A site that mixes charged side chains with patches of nonpolar surface poses a double problem: a binder must cover the greasy parts without stripping water from polar groups it cannot pair with. Here that site belongs to a DRBM domain-containing protein from Agaricomycetes, and the binder is an antibody Fv.

Target: MDSNHYRMQLNNYLQSRRELELDWRMSHEGPNHAPIWTAKAYIGEREYGAGRGTSQGAAKEAAAKVVLDNLKKNP

Starting design: VH: QVQLQQPGAELVKPGASVKLSCKASGYTFTFYAMNWVKQRPGQGLEWIGNIKPRKGDTNYNERFKSKATLTVDTSSSTAYMQLSSLTSDDSAVYYCARTWLAKGPFAYWGQGTLVTVSA VL: EIVMTQAAPSVPVTPGESVSISCRSSKSLVSLLGISELYWFLQRPGQSPQLLIYRASYRASGVPDRFSGSGSGTAFTLRISRVEAEDVGVYYCLQGVDSQPTFGAGTKLELK

Predicted structure:
């Protein structure tokens, strides 16, 4: 329901860093009428976030929040 | 470890073209953008542009759009820059430099290729 | 285009001194993540540039702790404490806040 627009925020940031390439890897499990989706976000060779949800969009939104948090950290 | 291998020098004539290479090793070539940077003798650094190897997407400094063409060969993990209609202003060292996420667009550098444009 | 200004073209130094190199930008370098995308490079004589500092204040791997970066927004400083002979070279700042990175003109650190 309430969206914090994490995918939009991530997309906006990546527009300022056009040399970075975000790669989404999607999977799902469970019955076809009630799948649970997993979204994994890769930048380069590293997974920068993952999320789960009842739709691809929800999974990506959850993953995008994790990616934004990780991009703010200094690893 | 990450290595970017460039030829040391190219001697070319005015009006000709040259294709500079940057052979990458120590990482998966298609995952990271490759940048090119110009440095005229005794002068500073200018960013030329970059290319994302997976799809070939390019982004150029407008000042170099008519001079430089960036390409890749993913099977050989090599980035190329073609410089056209060479003049003495194109005499410089040209570096390739790889992107690294938080460490910015120029985290790893090649040794540079000295291009000399001489009649 | 974001203009990067390094006001001092050169700084003479005696080994053991501490020095600061300034860099200013024509626009804020704070990204949408709230982080200043300012980078420092050293180019030693005859060598390729090497990354020293990323995101204004973080040292790259293998860079001694006598190098430190500070600043935010539009004004940045690279400080080198206890300068050694190997620190001689040209120091460049770079902005990476947009998809059109630009360098400062460089500041040459040279022995007196």
């Amino acid at each position: 329901m309430d969206s914090n627009h994490y995918r939009m925020q991530l997309n906006n940031y990546l527009q300022s860093r056009r040399e970075l390439e975000l790669d989404w890897r999607m999977s799902h499990e469970g019955p076809n009428h009630a799948p649970i989706w997993t979204a994994k976000a890769y930048i380069g060779e590293r997974e920068y976030g993952a999320g789960r949800g009842t739709s691809q969009g929800a999974a990506k939104e959850a993953a995008a929040k994790v990616v934004l948090d990780n991009l703010k950290k200094n690893p | 470890q990450v290595q970017l291998q460039q030829p040391g020098a190219e001697l070319v004539k005015p009006g000709a073209s040259v294709k500079l290479s940057c052979k990458a090793s120590g990482y998966t070539f298609t995952f990271y953008a490759m940048n090119w940077v110009k440095q005229r003798p005794g002068q500073g650094l200018e960013w030329i542009g970059n290319i994302k190897p997976r799809k070939g997407d390019t982004n150029y400094n407008e000042r170099f759009k008519s001079k430089a063409t960036l390409t890749v060969d993913t099977s050989s993990s090599t980035a190329y820059m073609q410089l056209s209609s060479l003049t003495s202003d194109d005499s410089a060292v040209y570096y390739c430099a790889r992107t690294w996420l938080a460490k910015g667009p120029f985290a790893y550098w090649g040794q540079g290729t000295l291009v000399t444009v001489s009649a | 285009e974001i203009v990067m200004t390094q006001a001092a073209p050169s700084v003479p130094v005696t080994p053991g001194e501490s020095v600061s190199i300034s860099c200013r930008s024509s626009k804020s370098l704070v990204s949408l993540l709230g982080i200043s995308e300012l980078y420092w490079f050293l180019q030693r004589p005859g060598q390729s540039p090497q990354l020293l500092i990323y995101r204004a204040s973080y040292r790259a791997s293998g860079v001694p702790d006598r190098f430190s970066g500070s600043g935010s927004g539009t004004a940045f400083t690279l400080r080198i404490s206890r300068v050694e002979a190997e620190d001689v070279g040209v120091y460049y700042c770079l902005q990476g806040v947009d998809s059109q990175p630009t360098f400062g003109a460089g500041t040459k650190l040279e022995l007196k």

All structures and outcomes here are computational predictions, not measurements. Binder residues carry H: (heavy) or L: (light), target residues have no prefix, and numbering is sequential along each chain. Each variant is built on the incumbent, the best design so far.

The first change, L:D98T, replaces a CDR-L3 aspartate that only grazes Ser16. Predicted binding is essentially unchanged, and the starting design stays. Threonine is just as peripheral, suggesting that this charge matters little.

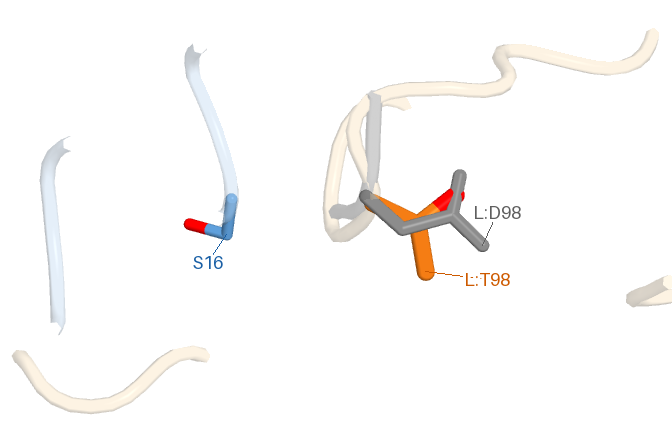
L:D98T beside Ser16, with the old side chain gray, the new one orange and the target blue. Dashes in these pictures mark polar contacts in a single prediction; some don't hold up in repeat predictions, and the text doesn't count them.

L:R55I removes a CDR-L2 arginine that hydrogen-bonds to the Leu71 backbone. The variant is predicted to bind more weakly and is dropped. Isoleucine finds no steady contact and L:Ile35 leaves Lys72, although H:Thr28 gains hydrogen bonds to Glu45. The likely cost is that a hydrocarbon side chain cannot donate to a backbone carbonyl.

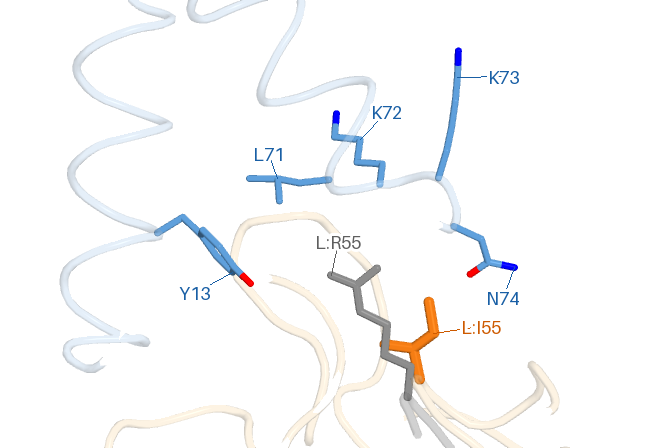
L:R55I with Tyr13 and Leu71 through Asn74.

In CDR-H2, H:R54N alters an arginine that forms a salt bridge with Glu21. The change is computed to be unfavorable and is not kept. Asparagine still hydrogen-bonds to Glu21, but a neutral amide probably offers this carboxylate less than a positive charge does.

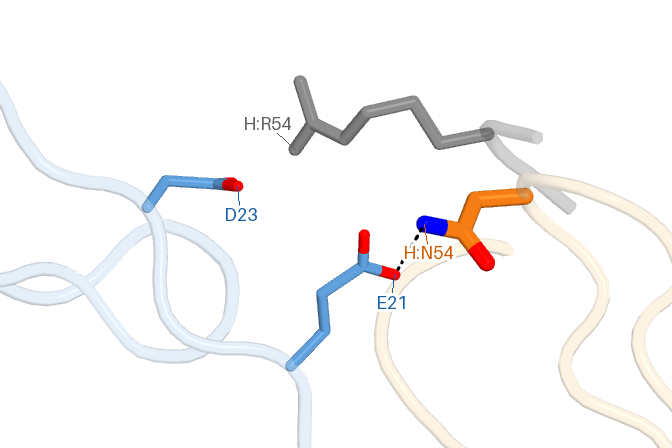
H:R54N with Glu21 and Asp23.

H:R54Y, H:T58Y, H:N59Q and L:L33W come together. Beforehand, H:Arg54 pairs with Glu21, H:Thr58 brushes Arg18, H:Asn59 rests on Arg18, and L:Leu33 nestles among Tyr13, Leu71 and Lys72. The variant is predicted to bind far more weakly and is discarded. It cannot be placed reliably on the target, so no new contacts explain the loss. Crowding by the aromatic rings is one possibility.

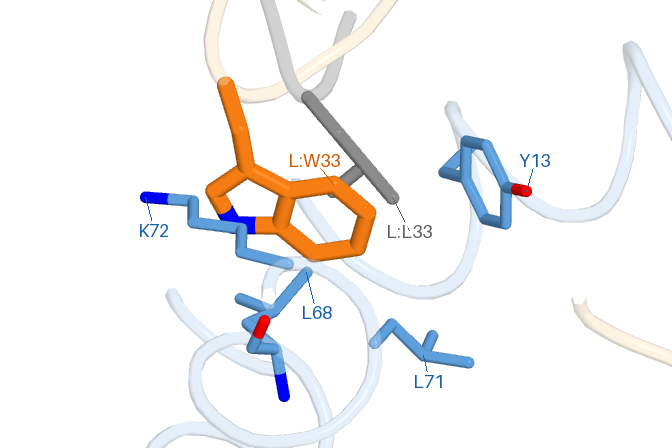
L:L33W, laid onto the earlier design's pose, with Tyr13, Leu68, Leu71 and Lys72.

Another variant combines H:R54K, L:E37Y, L:Y54F and L:S99D. The arginine pairs with Glu21, the glutamate skims Tyr13, and the tyrosine lies against Asn74, while the serine touches Arg18 and shares a backbone-to-backbone hydrogen bond with Ser16. The set is computed to be strongly unfavorable, leaving the incumbent in place. Again the binding geometry is uncertain, and no single change can be blamed.

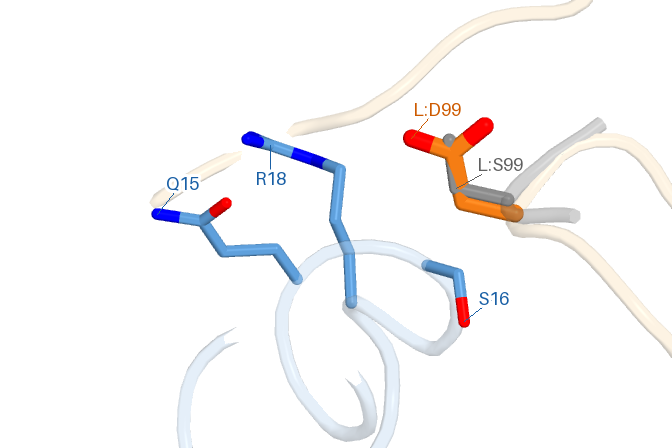
L:S99D with Gln15, Ser16 and Arg18.

H:L101G deletes a CDR-H3 side chain that sits against Leu20, Tyr48 and Leu71. This variant is predicted to bind more tightly and becomes the incumbent. The backbones of H:Gly101 and H:Ala102 now hydrogen-bond to Arg17, and L:Arg55 reaches Pro75, while L:Tyr58 leaves Asn74. Shedding the leucine plausibly lets the loop settle with its main chain facing Arg17.

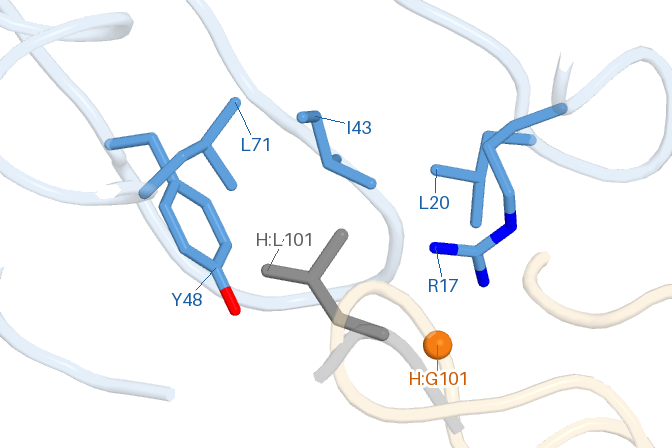
H:L101G with Arg17, Leu20, Ile43, Tyr48 and Leu71.

Next come H:F31L, H:R54K, H:A102E and L:L33V. In the incumbent, H:Phe31 covers Gly44 and Glu45, H:Arg54 pairs with Glu21 and Asp23, H:Ala102 meets Arg17 and Tyr48, and L:Leu33 contacts Tyr13, Leu71 and Lys72. The combination is computed to be unfavorable and is set aside. H:Leu31 preserves its contacts and L:Glu37 gains a salt bridge to Arg17, but H:Lys54 scarcely reaches Glu21 and L:Val33 misses Lys72. H:Glu102 keeps the backbone bond while bringing charge against Tyr48 and Leu71. Either that mismatch or the lost contacts could be responsible.

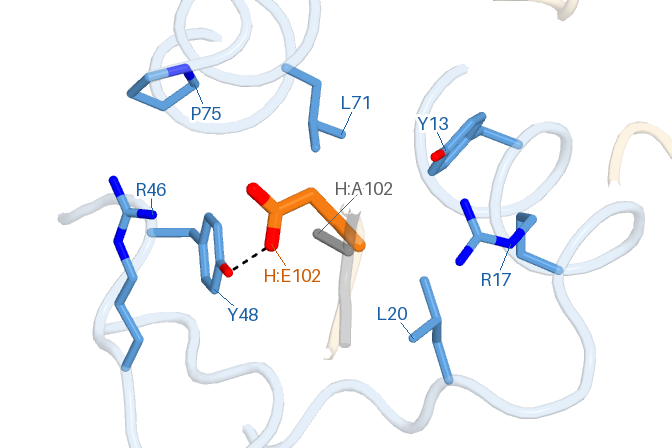
H:A102E with Arg17, Tyr48, Leu71 and their neighbors.

H:A102I enlarges the alanine that touches Tyr48 and bonds through its backbone to Arg17. Predicted binding holds about level, so alanine stays. Isoleucine retains both contacts and adds Leu20, Ile43 and Leu71, a reminder that more contact need not bring a net gain.

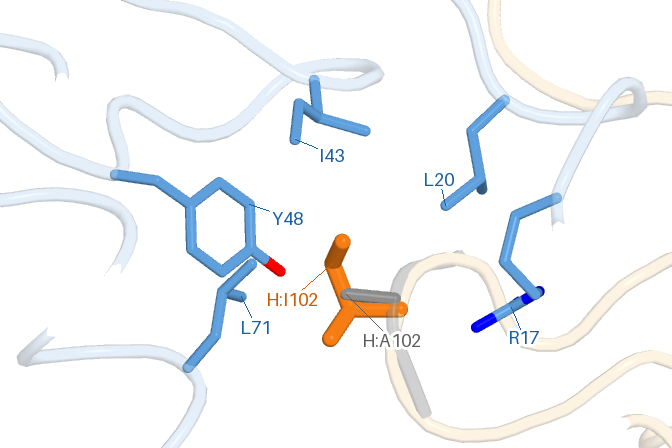
H:A102I with Arg17, Leu20, Ile43, Tyr48 and Leu71.

One position along, H:K103W replaces a lysine that hardly reaches Pro75. The change is computed to be roughly neutral and is not adopted. Tryptophan spreads over Arg46, Tyr48, Asn74 and Pro75 and hydrogen-bonds to the Lys73 backbone. These contacts do not explain the flat result.

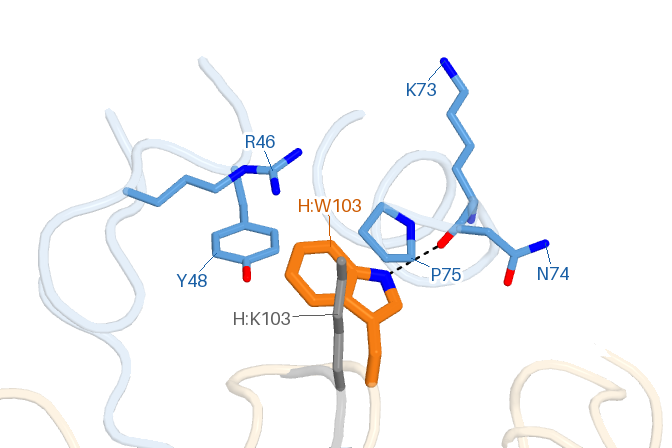
H:K103W with Arg46, Tyr48 and Lys73 through Pro75.

H:F31T, H:R54N, H:G101F and L:I35Y alter residues that contact, respectively, Gly44 and Glu45, Glu21 and Asp23, Arg17, and Lys72. Predicted to bind much more weakly, the variant is rejected. H:Thr31 keeps its contacts and L:Tyr35 adds some, but H:Asn54 disengages. H:Phe101 holds Arg17 and covers Ile43, Tyr48 and Leu71, while H:Ala102 loses Arg17 and Tyr48. The ring may displace its neighbor, though H:R54N was already unfavorable alone.

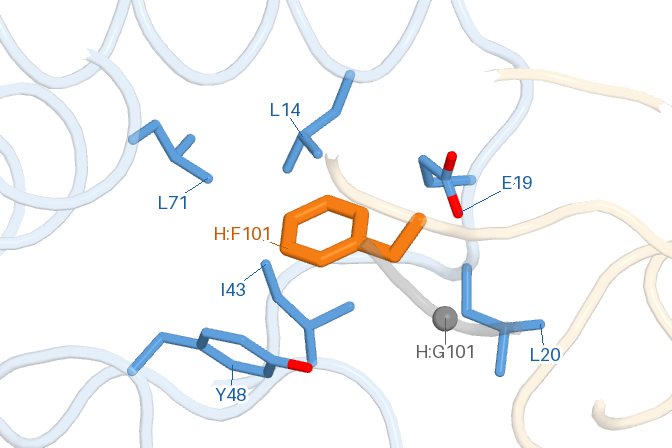
H:G101F with Leu20, Ile43, Tyr48, Leu71 and nearby residues.

L:Y54I changes a framework tyrosine that now lies on Pro75 and hydrogen-bonds to its backbone. This is computed to be favorable and is carried forward. Isoleucine itself has no steady contact. Instead, H:Thr28 engages Glu45 and H:Trp100 reaches Pro75, while H:Thr99 releases Glu19, H:Gly101 loses its Arg17 bond and L:Arg55 leaves Pro75. The benefit seems indirect, perhaps arising from repositioned loops.

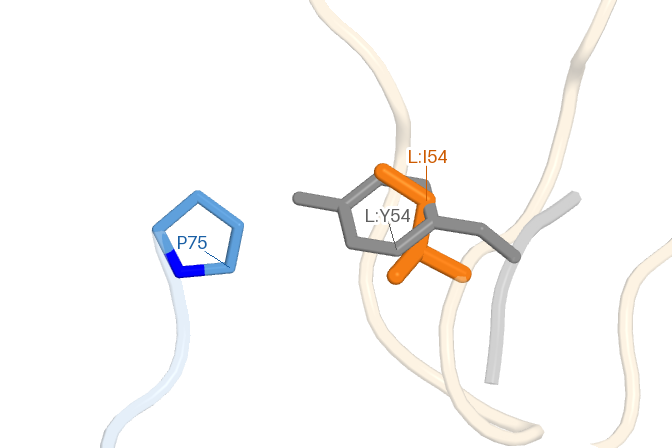
L:Y54I with Pro75.

H:A102I is now tried on this incumbent, where the alanine touches Ile43 and Tyr48 and bonds to Arg17. Here the variant is predicted to bind far more weakly and is dropped. Isoleucine adds Leu71 and H:Gly101 regains its Arg17 bond, but H:Lys103 loses a hydrogen bond to Asn70 and its contact with Leu71, and L:Arg55 loses a bond to the Lys73 backbone. In this setting the extra bulk apparently disrupts more than it contributes.

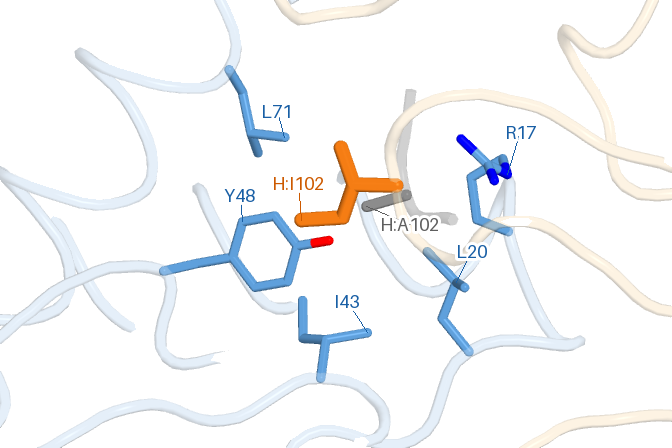
H:A102I among Arg17, Leu20, Ile43, Tyr48 and Leu71.

H:W100D, H:G101T, H:A102I and L:D98T are made together. The tryptophan rests on Pro75, the glycine grazes Arg17 and Leu20, the alanine meets Arg17, Ile43 and Tyr48, and the aspartate skims Ser16. The result is predicted to bind more tightly and takes over as incumbent. The backbones of H:Asp100 and H:Thr101 now bond to Arg17, with H:Thr101 against Ile43 and Tyr48, and H:Ile102 against Tyr48, Leu71 and Pro75. H:Thr99 regains Glu19 and L:Tyr58 bonds to Asn74, while H:Lys103 releases Asn70 and Leu71. Threonine seems to inherit the alanine's role, possibly freeing isoleucine to sit farther along the patch, but credit belongs to the whole set.

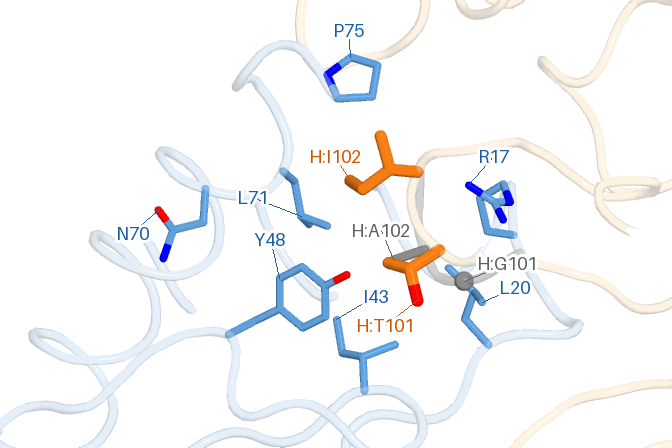
H:A102I and H:G101T with Arg17, Ile43, Tyr48, Leu71, Pro75 and their neighbors.

L:Y58N shortens a CDR-L2 tyrosine that touches and hydrogen-bonds to Asn74. Computed binding barely moves, and tyrosine remains. Asparagine contacts Asn74 and Pro75 without that bond, while H:Thr28 gains one to Glu45, perhaps an even trade.

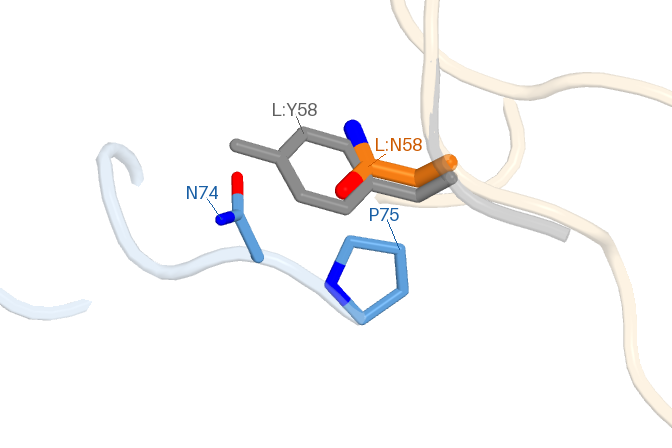
L:Y58N with Asn74 and Pro75.

L:S36N changes a CDR-L1 serine with no lasting target contact. The variant is predicted to bind about as well and is not retained. Asparagine also finds no partner, which probably explains the indifference.

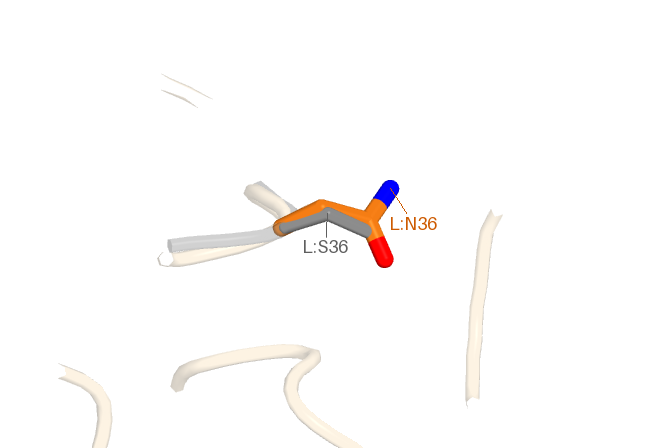
L:S36N, with no target residue close enough to draw.

H:Y32L, H:T101M, L:L32W and L:G96Y span both chains. H:Tyr32 covers Gly44 and Glu45 and bonds to the latter's backbone, H:Thr101 meets Arg17, Ile43 and Tyr48, L:Leu32 touches Asn12, and L:Gly96 brushes Arg17. Together the changes are computed to be strongly unfavorable, and the incumbent stands. H:Met101 spreads over Leu20, Ile43, Tyr48 and Leu71, L:Trp32 adds Tyr13, and L:Tyr96 engages Arg17 and Glu19. However, H:Leu32 loses contact and both CDR-H3 backbone bonds to Arg17 vanish, losses that likely outweigh the added packing.

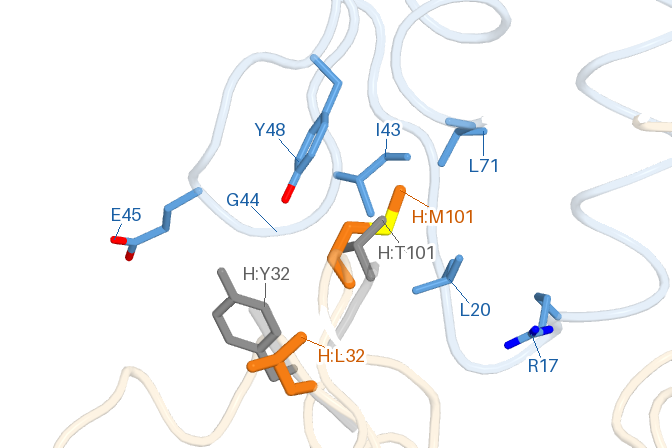
H:T101M and H:Y32L with Arg17, Ile43 through Glu45, Tyr48 and nearby residues.

L:E37A trims a CDR-L1 glutamate in glancing contact with Tyr13. No clear difference in binding is predicted, so glutamate stays. Alanine has no steady partner and L:Leu32 picks up Tyr13, suggesting that the glutamate contributes little here.

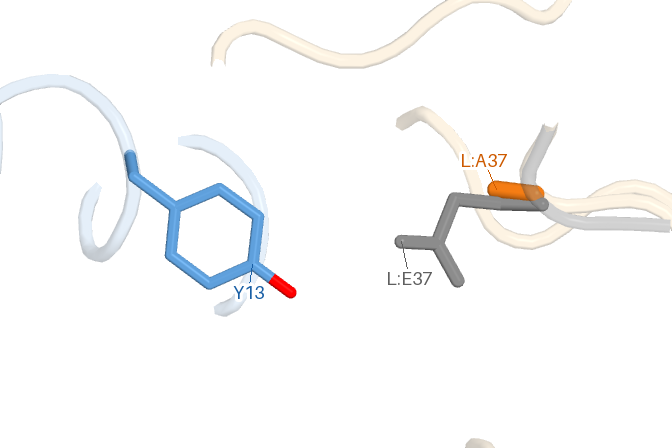
L:E37A with Tyr13.

The best design overall carries H:W100D, H:L101T, H:A102I, L:Y54I and L:D98T. It is predicted to bind far more tightly than the start, with a confidently modelled interface.

Final design: VH: QVQLQQPGAELVKPGASVKLSCKASGYTFTFYAMNWVKQRPGQGLEWIGNIKPRKGDTNYNERFKSKATLTVDTSSSTAYMQLSSLTSDDSAVYYCARTDTIKGPFAYWGQGTLVTVSA VL: EIVMTQAAPSVPVTPGESVSISCRSSKSLVSLLGISELYWFLQRPGQSPQLLIIRASYRASGVPDRFSGSGSGTAFTLRISRVEAEDVGVYYCLQGVTSQPTFGAGTKLELK

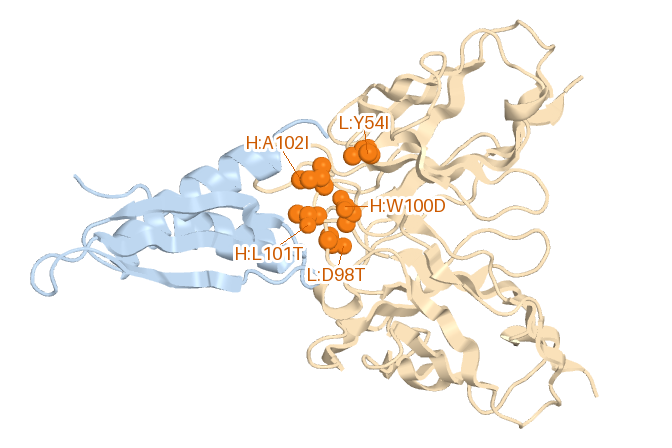
The final complex, with the target pale blue, the binder pale orange and side chains that differ from the start as orange spheres.

The predictions favor a CDR-H3 that offers its backbone to Arg17 while covering Ile43, Tyr48, Leu71 and Pro75. A compact residue suits H:101, where glycine improves on leucine and threonine serves in the best design. Isoleucine at H:102 depends on its surroundings: it is neutral in one setting, strongly unfavorable in another and part of a favorable set in a third.

Around that loop, the favored design keeps aromatic H:Phe31 and H:Tyr32 over Gly44 and Glu45, aliphatic L:Leu33 among Tyr13, Leu71 and Lys72, and hydrogen bonds to the target's backbone from H:Lys52, L:Arg55 and L:Ser99. Isoleucine is preferred to tyrosine at L:54. Arginine outperforms asparagine at H:54, although its salt bridges are absent from the final interface. The predictions argue against making L:55 nonpolar and, less certainly because those changes come in groups, against bulk at H:101 or charge at H:102. Above all, they discourage buying extra packing at the expense of the polar contacts around it.